Q: The target is a uracil-DNA glycosylase-like domain-containing protein from Pseudomonadota.

Target sequence: MAERLTSLAAVLPPDTRLLVLGSMPGAASLAAQQYYAHPRNAFWPIMGQLFDFAYDLPYPQRLMQLQAQGIGLWDVLQSCERQGSLDSAIRAETPNDFASLLQQQPQIRALAFNGAKAAQSFRKLVLPTLAPEQVPALMQLPSTSPAHASLNLTNKLKAWQSICQYCIL

Starting minibinder sequence: MTEEEVKAARKEAAEAAGFDPDEVTLEGTDPYDDPDNPLYVINLKLPDGRWIDVDARSLEAALAEVRRKLEEANQ

Co-folded model of the target and the binder:
């Protein structure tokens, strides 16, 4: 039986400089209606290390820390279907409307992909819909997902430090 | 997968493509939080700027698809 999943609404501070994109929210994040809610997801620990805040602050306060750095949050997919335990995985993928977002938010300097699948989905589903001059810098970063991740936290942190070049002002 | 297994797989993919292992992305993650059924995702940027993007439910299948797409790109 297929289930239709809908992603979270964007978190867009007024002066968003960098937009962090996953492919689609995980089950814990959908249930909580909060980005990166799985307790083992490294996203918030990494942000806390980069920007010097306790990663276990209440969620609204964690969002304020990102806002201070000009960091927004979204996902590449707006919706998709998932068929039970079938290996074919994700079906009927509908991307979010990045053409409209980038037109309305021209100050976004970079898109940072949280993981390989996010970057791949953007190249397949979104890039063909954009005028080349609309496309900001694209950065692919190692996934913070708690799944069978290959990199330890130290190496993930080193890679994620690259976002700071777009956020410090 | 362990760090050693990922490193070996990245090296294998890079050697098949004639690339530096550091230029190959390999993740064994499922973006929908299914840690018992990982998706193997390989991204490879060609010198001309094109991308080879594959995913599969086994590492062998992902590597085979990289090789197939490289053959097509070299045509």

A: Every structure and binding outcome here is a prediction from a modeled interface, not a measurement.

Q: What does K11R do in the starting binder?

A: It is expected to leave affinity about the same, so the starting design remains the running best. Neither lysine nor arginine at this position in helix 1 keeps a steady hold on the target. Elsewhere, binder R57 gains a hydrogen bond to the backbone of target S88, with no evident benefit.

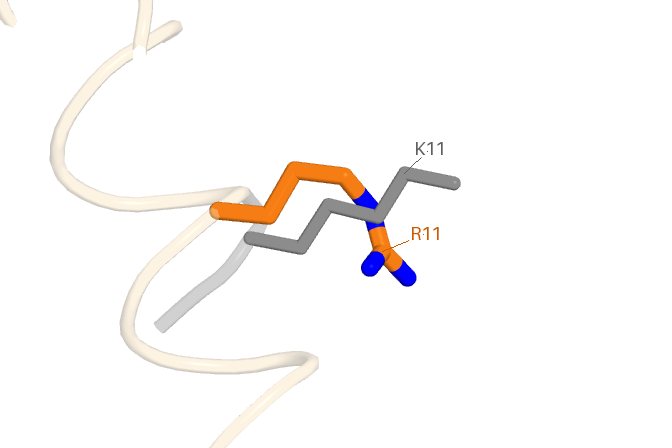
K11R, with the old side chain gray and the new one orange; target residues, blue in close-ups, are too distant to appear here. Here and below, any dashes link polar atoms that lie close in one sampled model; the discussion ignores those that don't recur across predictions.

Q: What about E3D/D55E?

A: The pair is expected to reduce affinity sharply and is dropped. In the starting binder, E3 in helix 1 hydrogen-bonds to the backbone of target N152, while D55 in strand 3 forms a salt bridge with target K117 and a hydrogen bond with target Q120. The variant cannot be placed reliably on the target. Both mutations preserve charge, so side-chain length may matter, though neither can be blamed alone.

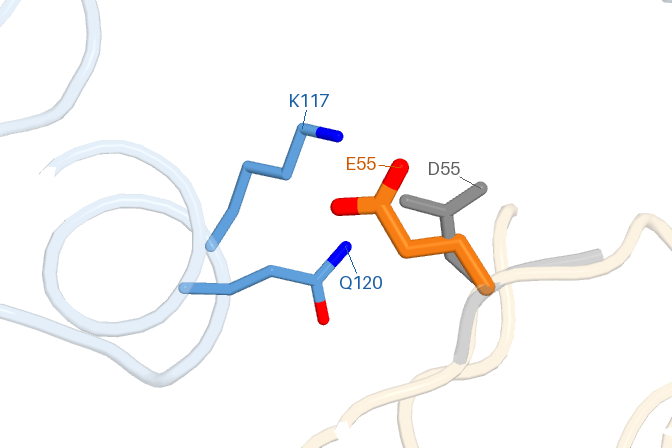
D55E overlaid on the earlier design's pose, with target K117 and Q120.

Q: How does D30Q fare?

A: A large loss of affinity is expected, and the starting design stays. Binder D30 sits in a loop and only grazes target A147, yet with glutamine no convincing bound arrangement emerges. That faint contact does not explain the loss.

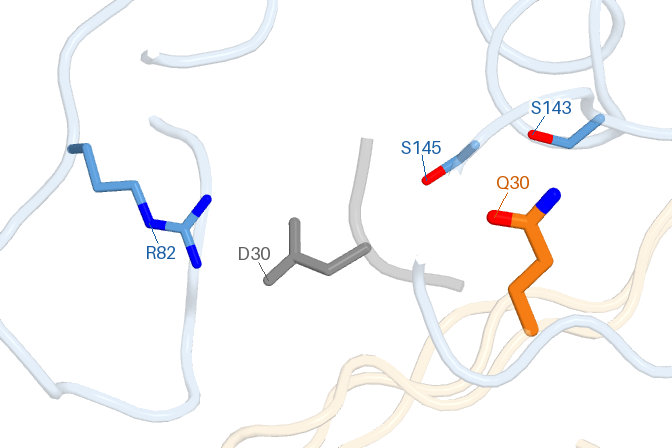
D30Q on the earlier design's pose, with target R82, S143 and S145.

Q: And M1K/Y32K?

A: This variant is expected to reduce affinity greatly and is set aside. Binder M1 only brushes target A149, but the loop residue Y32 rests against target M24, L77, C80 and I90. Lysine plausibly suits that hydrophobic patch poorly, although the variant has no dependable pose and the two mutations are not separated.

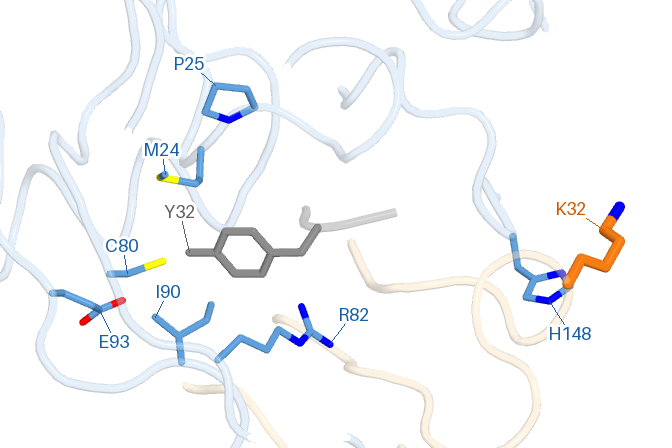
Y32K superimposed on the earlier pose, with target residues including M24, C80 and I90.

Q: What happens with E3F/I42T?

A: Affinity is expected to fall, so neither mutation is kept. Binder F3 lies against target S150, but its ring cannot replace the hydrogen bond to the target N152 backbone. In binder strand 2, threonine loses I42's faint touch on target Q120. Binder E27, P31 and Y32 also lose packing against target S143, K117 and C80, respectively, which suggests a wider loosening.

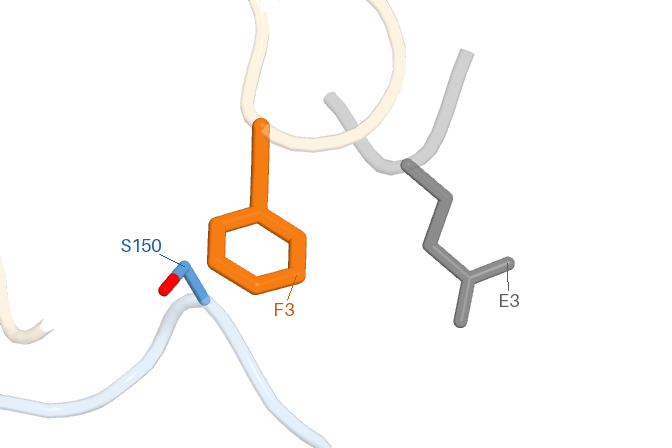
E3F beside target S150, with the old binder laid onto the new pose.

Q: What is the prediction for G28P/Y32F?

A: It is expected to reduce affinity severely, leaving the running best unchanged. Binder G28 in strand 1 lightly touches target H148, and binder Y32 occupies the hydrophobic patch; the variant's placement is uncertain. Proline may distort the strand, or the tyrosine hydroxyl may be missed.

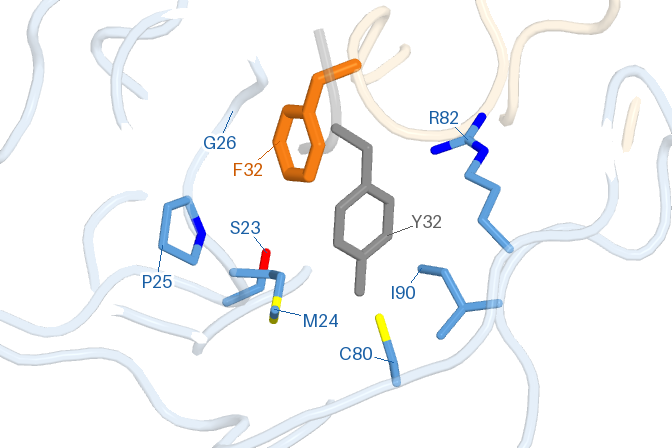
Y32F on the earlier pose, with target residues including M24, C80, R82 and I90.

Q: How about P35E/P38L?

A: This pair is expected to enhance affinity and becomes the running best. Neither of these binder loop prolines has a steady target contact, whereas E35 forms a salt bridge with target R40 and L38 leans on target H148. Charge pairing, added packing or a freer backbone could each help, so the credit goes to the pair. The gain comes despite binder P31 losing contact with target K117, and binder Y32 with target M24 and C80.

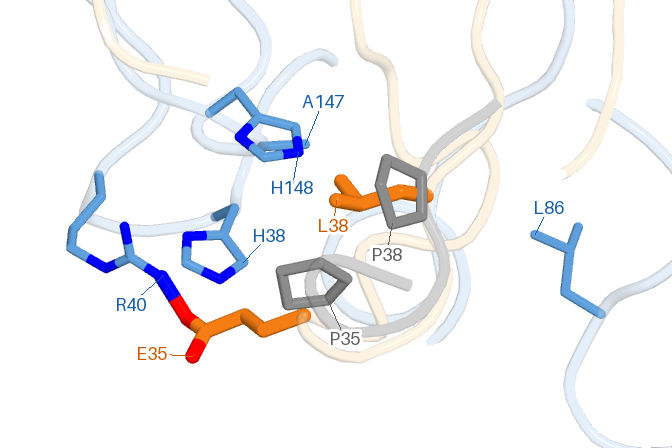
P35E/P38L with target H38, R40, L86, A147 and H148.

Q: What does D30Q do on top of P35E/P38L?

A: Here it is expected to enhance affinity, and it is carried forward. Binder D30 only skims target S145 and A147, while the longer, neutral glutamine packs against A147. Binder Y32 gains contacts with target G26, A27 and L30, although binder L39 leaves target K117. The same mutation is strongly unfavored in the starting design, so replacing the nearby prolines perhaps lets the loop accommodate it.

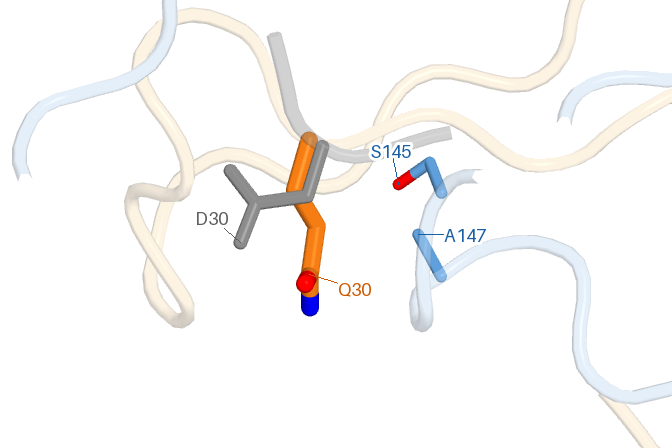
D30Q with target S145 and A147.

Q: What comes of T2S/V54N?

A: Much weaker binding is expected, and the pair is discarded. Beforehand, binder T2 near the chain's start just reaches target S150, and V54 in strand 3 just reaches target Q120. These marginal contacts do not explain why the variant lacks a reliable pose. One possibility is that asparagine supports the strand less well than valine.

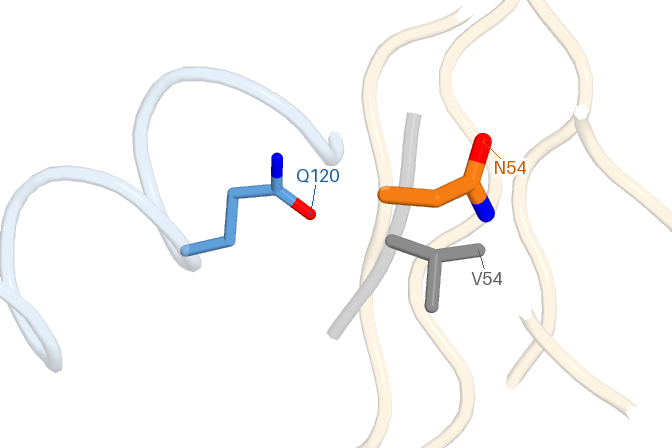
V54N overlaid on the earlier pose, with target Q120.

Q: And T2D/L26Q?

A: It is expected to reduce affinity steeply, so the running best stands. Binder T2 grazes target S150, and L26 in strand 1 grazes target H148; the variant yields no trustworthy complex. Losing a hydrophobic leucine might unsettle the binder's own fold, but the contacts give no clear answer.

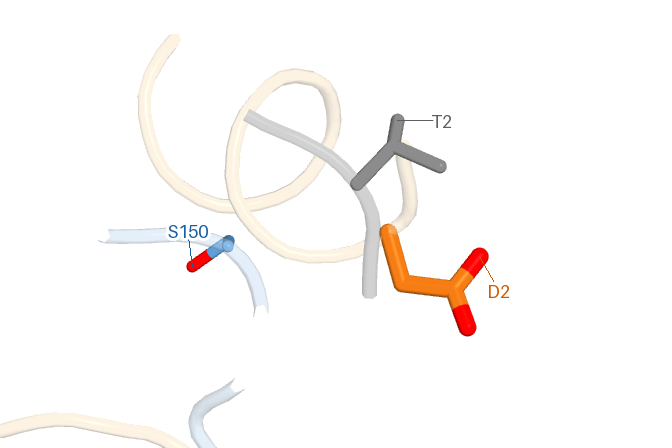
T2D on the earlier pose, with target S150.

Q: How does E3S/D33L compare?

A: A major drop in affinity is expected, and neither mutation stays. In the running best, E3 only brushes target S150, while the loop residue D33 sits against target G26. The variant has no well-defined docking position. Leucine may fit poorly where a small polar group approaches the target backbone, though its effect is not isolated.

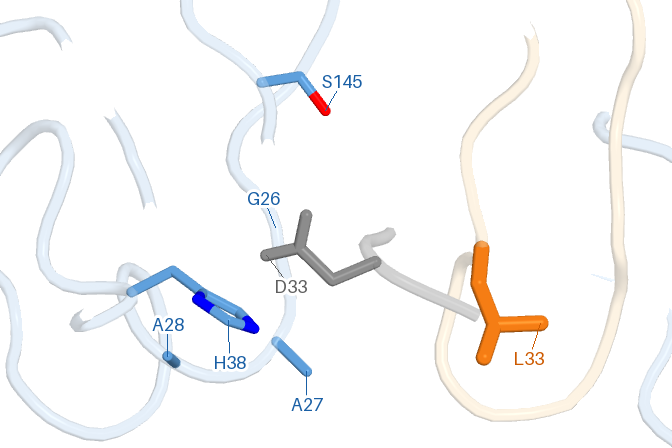
D33L superimposed on the earlier pose, with target G26, A27, A28, H38 and S145.

Q: What about E27P/D55Q?

A: Together they are expected to reduce affinity greatly and are not kept. Binder E27 in strand 1 lies against target G115, A116 and H148 and hydrogen-bonds to the backbone of target A116 and S143. Binder D55 engages target K117 and Q120. Proline lacks glutamate's hydrogen-bonding side chain, and glutamine cannot form a salt bridge, so either could explain the absence of a credible pose.

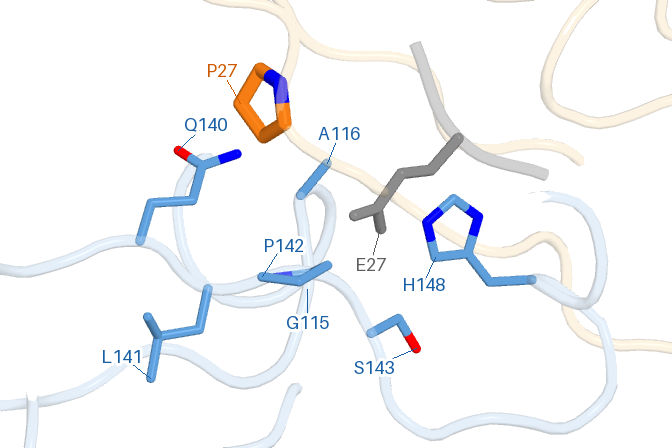
E27P on the earlier pose, with target residues including G115, A116, S143 and H148.

Q: What does V6M/T29D do?

A: It is expected to enhance affinity, making it the new running best. In binder helix 1, methionine trades valine's packing on target S150 for a light touch on target A149, while binder E3 gains packing against target L151. In binder strand 1, T29 hardly reaches target A147, whereas D29 rests against target K117. A negative charge near that lysine may help, although no salt bridge is modeled and neither mutation appears alone.

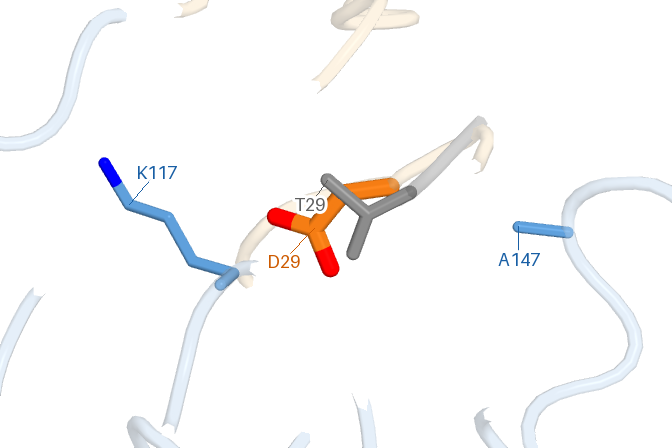
T29D with target K117 and A147.

Q: What happens with D55T?

A: This mutation is expected to reduce affinity sharply, so D55 stays. The aspartate makes a salt bridge to target K117 and a hydrogen bond to target Q120, and with threonine the binder cannot be confidently positioned. The variants carrying glutamate or glutamine here also fare badly, albeit with second mutations, which suggests that both charge and short reach matter.

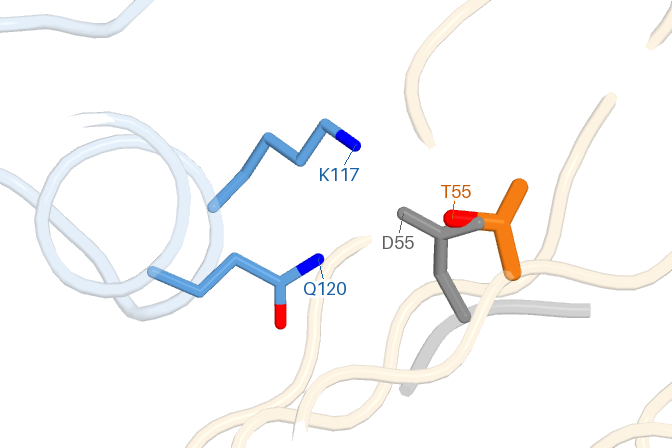
D55T overlaid on the earlier pose, with target K117 and Q120.

Q: And Y32H?

A: A large reduction in affinity is expected, and tyrosine is retained. In the running best, Y32 nestles against target L5, A27, L30 and R82; the smaller, more polar histidine meets target M24 instead. Binder D29 and P31 lose their packing on target K117 and I90, and binder D33 loses its hydrogen bond to the target A27 backbone. Tyrosine therefore seems to help position the surrounding loop.

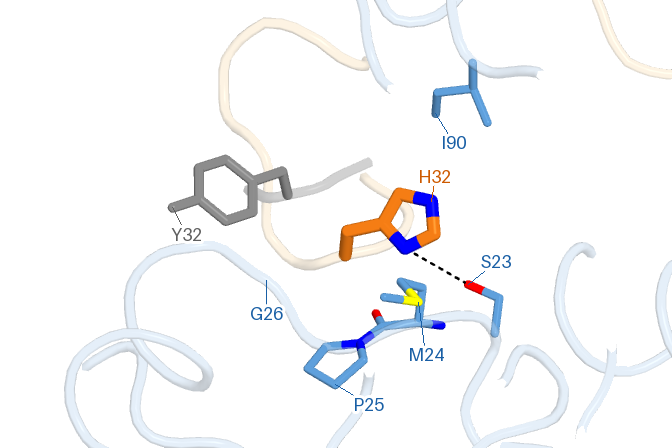
Y32H with target S23, M24, P25, G26 and I90, the old binder laid onto the new pose.

Q: Which design is best overall?

A: The one carrying V6M/T29D/D30Q/P35E/P38L. These mutations together are expected to enhance affinity greatly over the start, and the interface is predicted with confidence.

Final sequence: MTEEEMKAARKEAAEAAGFDPDEVTLEGDQPYDDEDNLLYVINLKLPDGRWIDVDARSLEAALAEVRRKLEEANQ

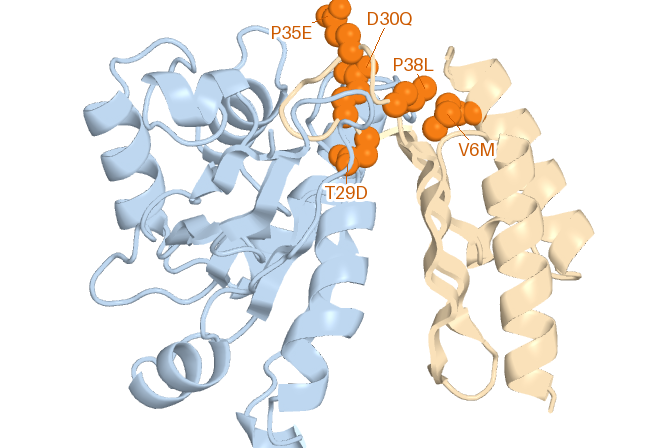
The whole final complex, with the target pale blue, the binder pale orange and side chains that differ from the start as orange spheres.

Q: What does this target want from a binder?

A: The predictions favor a sheet that meets the target helix bearing A116, K117, Q120 and R123 with acidic and packing side chains. Binder D55 pairs with target K117, and binder D53 with target R123. Binder D29, V41 and W51 pack along that helix, while N43 hydrogen-bonds to target Q120 and Q140, and binder E27 to the target backbone. Of these positions, only 55 is probed by a single mutation.

They also favor a binder loop with tyrosine at 32 and small polar neighbors: D33 bonds to the backbone of target A27 and A28, D34 pairs with target R82, and N37 bonds to target S88. From another loop, binder R57 pairs with target D87. Glutamine at binder position 30 is favored only once P35E/P38L is present, even though E35 and L38 have no steady target contacts in the final model.

The predictions argue against replacing binder Y32 or D55, even with similar residues. Variants that put proline into strand 1, or polar residues at binder L26 or V54, are also disfavored, although that evidence comes from paired mutations.